Student: The target is a STAS/SEC14 domain-containing protein from a Betaproteobacteria bacterium.

Target sequence: MRYKFTMIHDCLRAELVGRESVDETQEFIRAVAAQAQKTRCPRILVWVRRSRPIFKVEQYRISEYFKQLAANREVRVALLADSEEVRAAHEYIEVLARQQGANVRAFREEPPALEWLKAPVLQSQEKR

Starting minibinder: GLEEFLRLLEEMKEILDGEPSSEDIEDLKHRARVFRRPLRRGDPEDRIEYMKNAIDSIGRQLERYRRSGRSNPEVVRRIREILERMEEVLRAQ

The predicted pose of the binder on its target:
């Protein structure tokens, strides 16, 4: 597994390549959260490449991350994949995340994802 | 087991396809589609978790639809019956 962060169009772009395990998933999620905090960037684009689909939301403790995202409504996470299998998993994750109030959405292509990430926030009166 | 649960999700989708489109109907359709994926593509050892998540998620959305004031009571009853059958499948696992 390898990952890198870049800033593009005022979004934090997190590229993930070759993720296969629970430990790798948790490491990546922690790295994204740390980078988003350092940059104070509320617009996060995650591009998952050559990776296994994830359906094990409870075992990966991903629900804890959803709670953190829900506590900060300005933060948006867009999920991109390079395969139909991972995209299908992202749509499952999207349903579970949104059920907990997290602003997570799955996309097929980068331009619509960037457009959604950059859309105006109707209310900036977020409480912590 | 699994094949019956998947058949119940398909039956639910077919009932919802017969309804006029609305936000709540489209959300229910989406959930019926999405929860098939971990059951078919996820690890078999996690099947009980996937079934529990499907029942819980669809049940919450069905209750939202019921409370909307624009629900079709026949649809609510039929989907509730499917959820009960899905619970029976889960219990037999």

Tutor: Every structure here is computed, and the binding outcomes are judged from those modelled interfaces rather than measured.

Student: What does F35L+R37D do to the binder?

Tutor: It is predicted to weaken binding greatly, leaving no reliable pose. In the starting design, Phe35 rests on target Tyr92, Val95 and Leu96, while Arg37 forms a salt bridge with target Glu91. Aspartate would probably repel that glutamate, though the two substitutions aren't separated here.

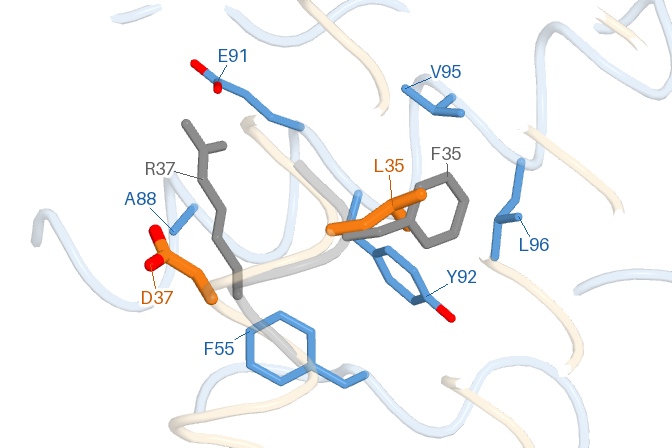
F35L+R37D is laid onto the earlier pose near target Glu91 and Tyr92, with old side chains gray, new ones orange and target residues blue. In every panel, a dashed line is a polar contact in that particular model; the description keeps to bonds found in a majority of the models.

Student: And R31W+D46Q?

Tutor: This mutant is predicted to be strongly deleterious, again without a dependable pose. Binder Arg31 hydrogen-bonds to target Gln99, and Asp46 pairs with target Lys56. Glutamine cannot keep that charge pairing, and tryptophan may fit poorly.

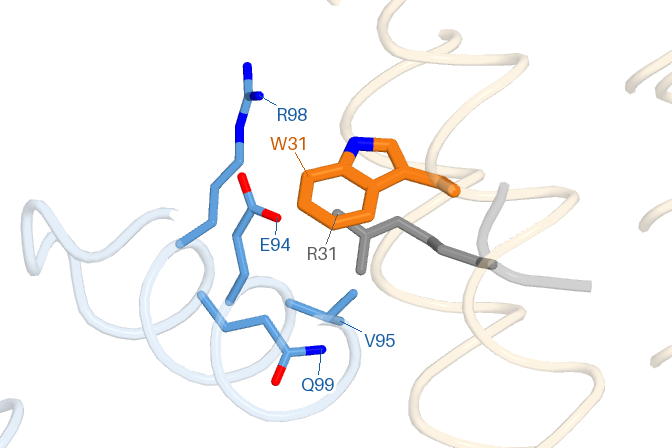
R31W is shown with target Val95, Arg98 and Gln99.

Student: What about E49Q+S57A?

Tutor: That is predicted to strengthen binding, and becomes the best design so far. Binder Glu49 sits close to target Glu58, and glutamine keeps the contact without the like charge, a plausible relief. Ala57 gives up serine's hydrogen bond to target Gln99, while binder Asn53 gains one to target Glu58.

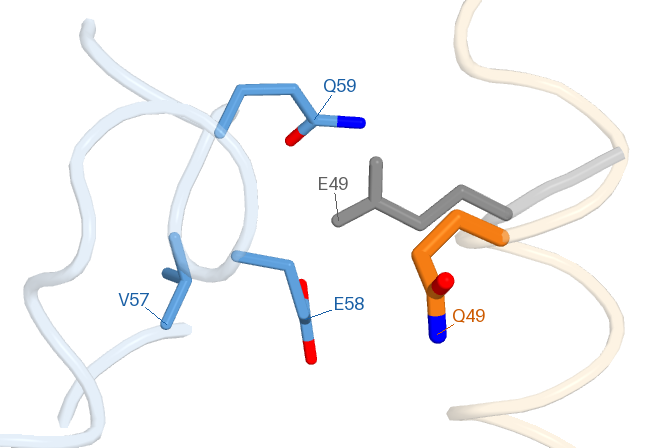
E49Q is shown with target Glu58 and Gln59.

Student: From that design, R37H+P38F?

Tutor: Binding is predicted to weaken sharply. In the binder's second helix, His37 keeps arginine's contact with target Ala88 but loses Phe55. Phe38 touches more of the target than proline does, yet the salt bridge from binder Asp46 to target Lys56 disappears. The large ring may be shifting the fit.

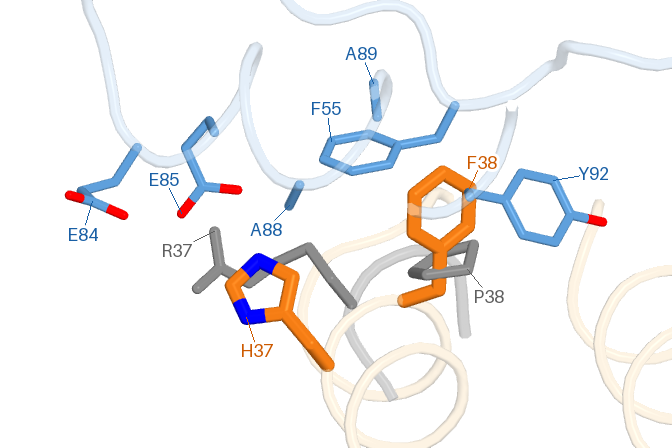
R37H+P38F is shown with target Phe55, Ala88 and Tyr92.

Student: How does P38A+Y50M fare?

Tutor: It is predicted to be beneficial, so both substitutions carry forward. Ala38 and Met50 lie against target Phe55 and Tyr92, as their predecessors do. Alanine suits a helix better than proline, and flexible methionine may settle more easily against the rings. Binder Arg37 also gains salt bridges to target Glu84 and Glu91, and Arg41 gains one to Glu85.

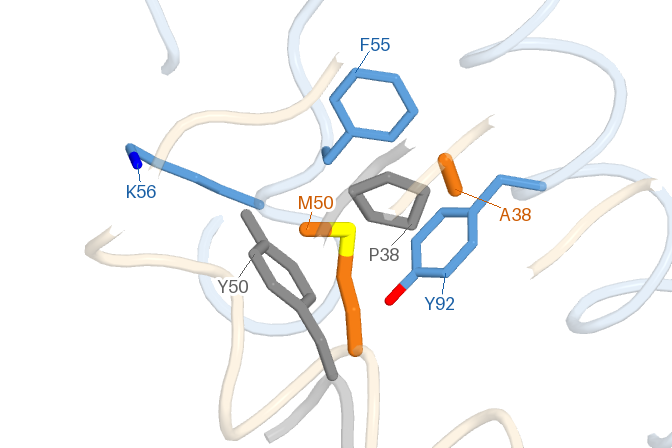
P38A+Y50M is shown with target Phe55 and Tyr92.

Student: What happens with D43N+A57R?

Tutor: A large loss of binding is predicted, and the pose becomes uncertain. Asp43, in a binder loop, only grazes target Lys56, and Ala57 just reaches target Val95 and Gln99. Arginine may be too long there, but such faint contacts settle little.

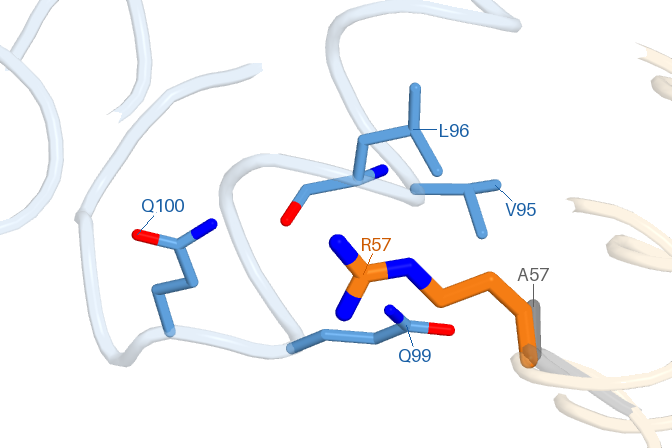
A57R is laid onto the earlier pose near target Val95, Leu96 and Gln99.

Student: And F35L+R64I?

Tutor: The pair is predicted to be neutral, and isn't kept. Leu35 holds on to target Tyr92 but loses Val95, and Ile64 drops arginine's contact with target Arg128. Since leucine is tolerated here, R37D looks the likelier cause of the first mutant's loss, although the backgrounds differ.

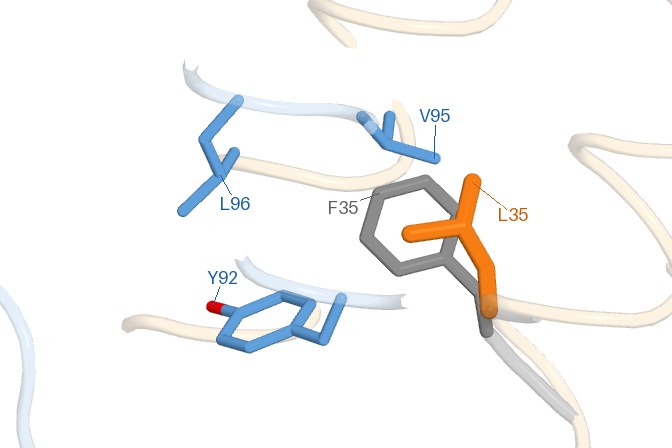
F35L is shown with target Tyr92, Val95 and Leu96.

Student: What does E23L+N53Q do?

Tutor: It is predicted to weaken binding. Leu23 forfeits glutamate's salt bridge to target Lys127. In the binder's third helix, Gln53 retains the hydrogen bond to target Tyr92 but loses the one to Glu58, perhaps because the longer side chain misplaces its amide. Either loss could matter.

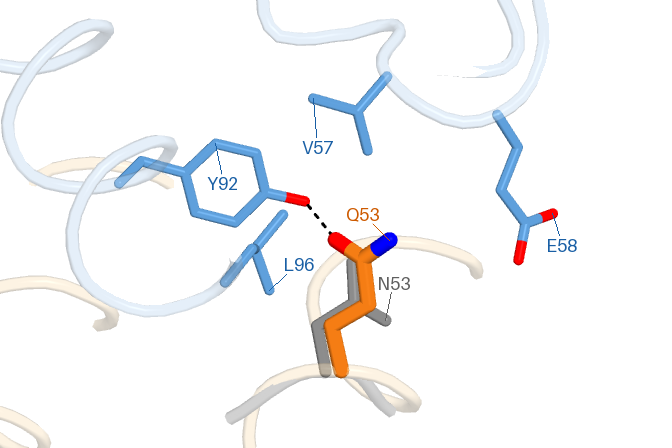
N53Q is shown with target Glu58, Tyr92 and Leu96.

Student: How about D24E+A38S?

Tutor: The prediction is essentially unchanged, so the best design so far stands. Neither acid at binder position 24 touches the target consistently. Ser38 meets target Phe55 and Tyr92 as alanine does, suggesting that another small side chain fits.

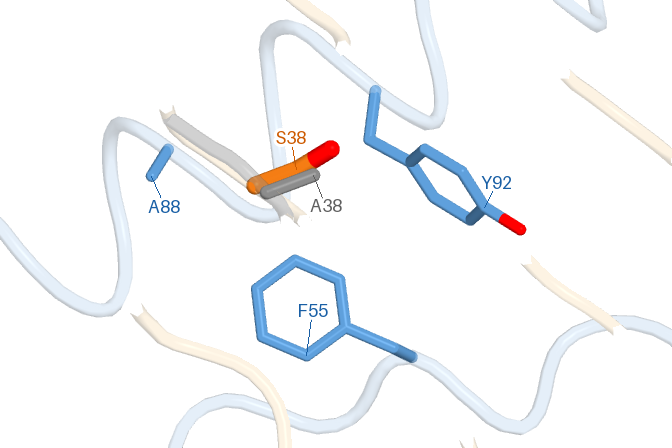
A38S is shown with target Phe55, Ala88 and Tyr92.

Student: And R37G+N53I?

Tutor: That is predicted to be highly deleterious, with no trustworthy pose. Glycine removes the side chain that bridges target Glu84 and Glu91, and can loosen a helix. Isoleucine cannot make Asn53's hydrogen bonds to target Glu58 and Tyr92. Both binder helices therefore give up polar anchors.

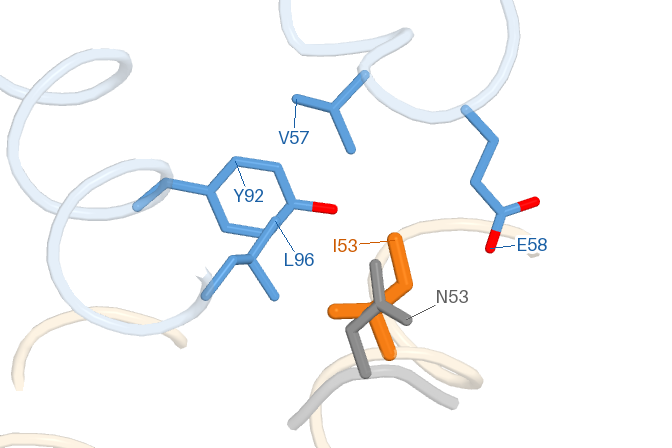
N53I is shown with target Glu58, Tyr92 and Leu96.

Student: What comes of R31Y+R41Y?

Tutor: Binding is predicted to strengthen, making this the best design so far. Where Arg31 touches only target Val95, Tyr31 also lies against Arg98 and hydrogen-bonds to Gln99. Tyr41 trades a salt bridge with target Glu85 for packing across Phe55, Glu84, Glu85 and Ala88. Binder Asp27 also pairs with target Arg98. Broader packing and one less positive charge near that arginine may both help.

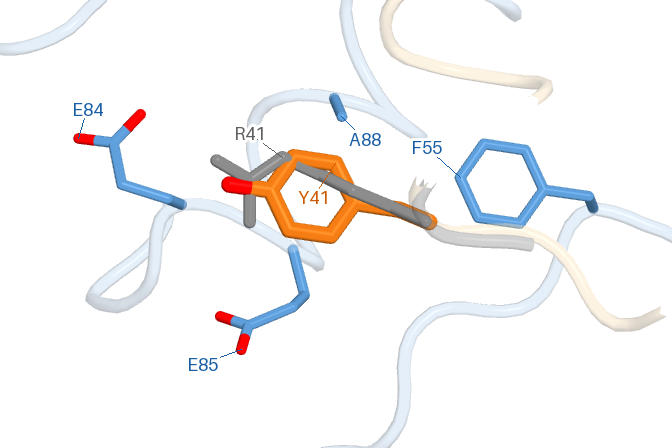
R41Y is shown with target Phe55, Glu84, Glu85 and Ala88.

Student: Building on that, E45I+M50W?

Tutor: This mutant is predicted to weaken binding severely, and no convincing pose emerges. Isoleucine cannot replace binder Glu45's salt bridge to target Lys56. Tryptophan may also crowd target Phe55 and Tyr92, where Met50 fits.

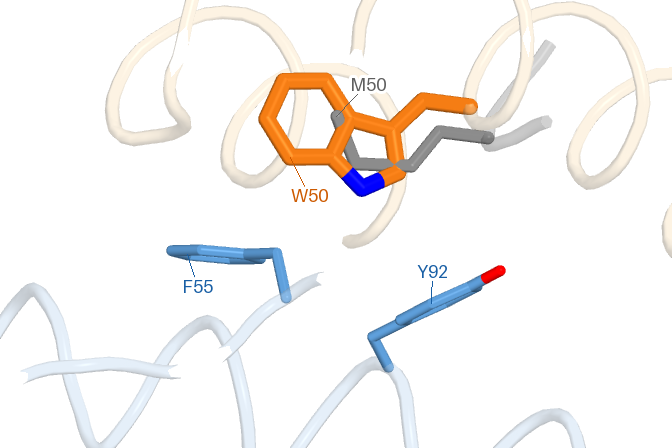
M50W is shown with target Phe55 and Tyr92.

Student: What about D27K+Y41D?

Tutor: The predicted effect is strongly deleterious. Lys27 turns the salt bridge with target Arg98 into a meeting of like charges. Asp41 keeps only the contact with target Phe55, and brings negative charge toward Glu84 and Glu85. Repulsion at both sites is a reasonable inference.

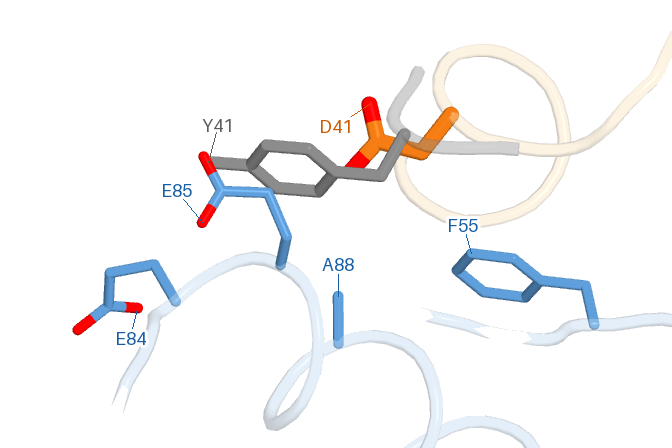
Y41D is shown with target Phe55, Glu84 and Glu85.

Student: And Y31E+D43I?

Tutor: Much weaker binding is predicted, without a reliable pose. Glutamate might seem a good partner for target Arg98, but it removes the ring that covers that residue and Val95. Binder Asp43 hardly contacts the target, though isoleucine could disturb its loop.

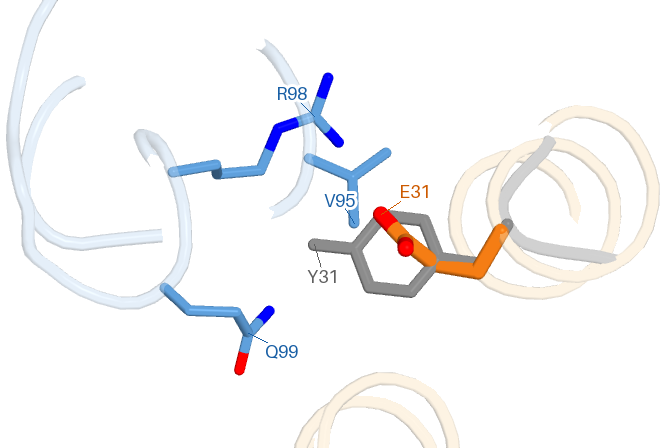
Y31E is laid onto the earlier pose near target Val95, Arg98 and Gln99.

Student: How does Y31F+Y41T compare?

Tutor: It is predicted to be neutral, so the tyrosines stay. Phe31 packs against target Val95, Arg98 and Gln99 without the hydrogen bond, which suggests the ring matters more than the hydroxyl. Thr41 still reaches target Phe55, Glu85 and Ala88.

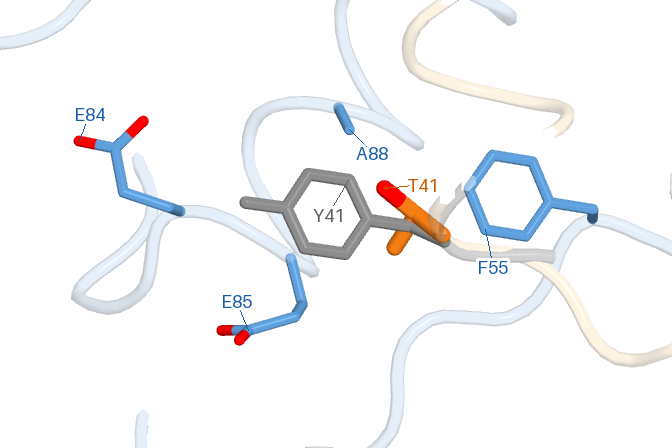
Y41T is shown with target Phe55, Glu85 and Ala88.

Student: What does A38L+M50Y do?

Tutor: It is predicted to be deleterious. Leu38 still touches target Phe55 and Tyr92, but Tyr50 only brushes them, and binder Tyr41 loses Phe55. The two larger side chains may compete for room and push their neighbours off the target.

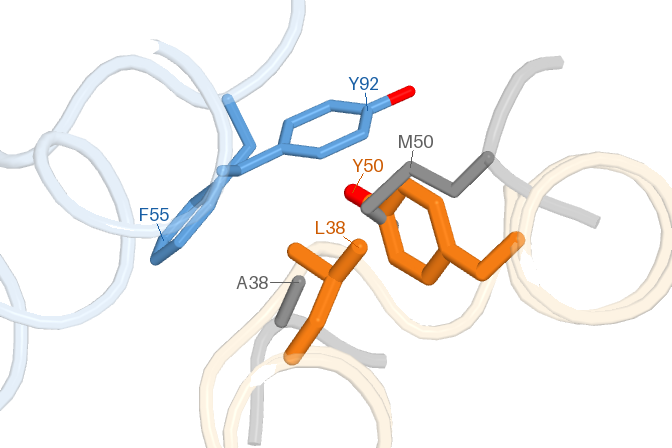
A38L+M50Y is shown with target Phe55 and Tyr92.

Student: And F35Y+Y41I?

Tutor: These substitutions are predicted to weaken binding. Tyr35 keeps phenylalanine's contacts with target Tyr92 and Val95, but adds a hydroxyl to a largely nonpolar spot. Ile41 loses target Glu84 and Ala88, and binder Tyr31 slips off target Arg98. Since the smaller threonine is tolerated at 41, size alone doesn't explain this.

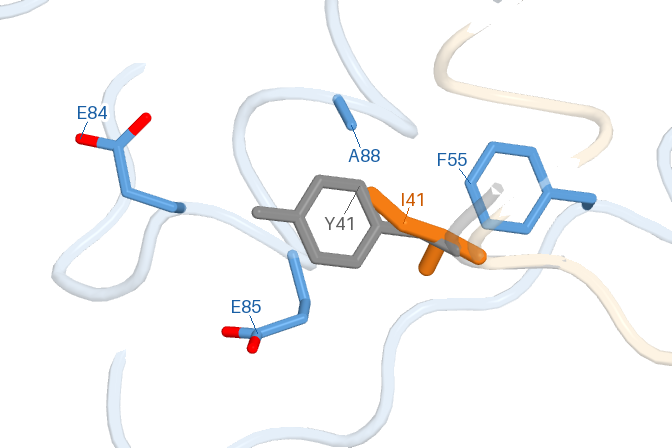
Y41I is shown with target Phe55, Glu84, Glu85 and Ala88.

Student: Which design is best overall?

Tutor: The one carrying R31Y+P38A+R41Y+E49Q+Y50M+S57A. It is predicted to bind far better than the starting design, with a confidently modelled interface.

Its sequence: GLEEFLRLLEEMKEILDGEPSSEDIEDLKHYARVFRRALRYGDPEDRIQMMKNAIDAIGRQLERYRRSGRSNPEVVRRIREILERMEEVLRAQ

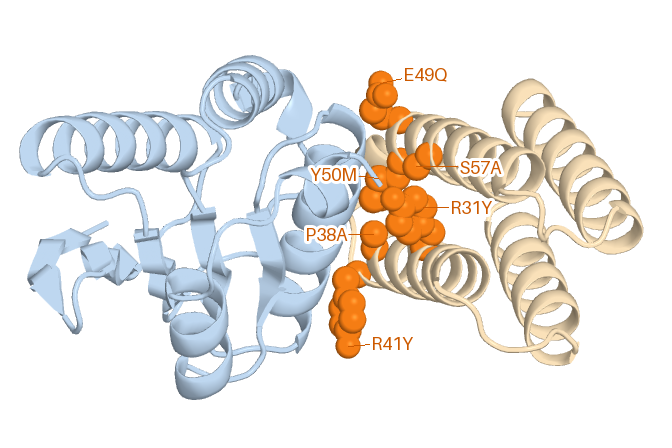
The whole final complex shows the target in pale blue and the binder in pale orange, with side chains that differ from the start as orange spheres.

Student: So what does this target want from a binder?

Tutor: The predictions favor two helices covering target Phe55, Tyr92 and Val95. That means a small binder residue at 38, methionine at 50, phenylalanine or leucine at 35, and a tyrosine or phenylalanine ring at 31. Tyrosine suits 41, with threonine tolerated.

Around that patch, they favor matched charges: binder Arg37 for target Glu84 and Glu91, Asp27 for Arg98, and Glu45 and Asp46 for Lys56. Near target Glu58 they favor neutral amides, with binder Gln49 alongside it and Asn53 hydrogen-bonding to both it and Tyr92.

They disfavor bulky side chains at binder positions 38, 50 and 57, tryptophan at 31, acids at 31, 37 or 41, and lysine at 27. Because substitutions come in pairs throughout, each single-position preference remains an inference.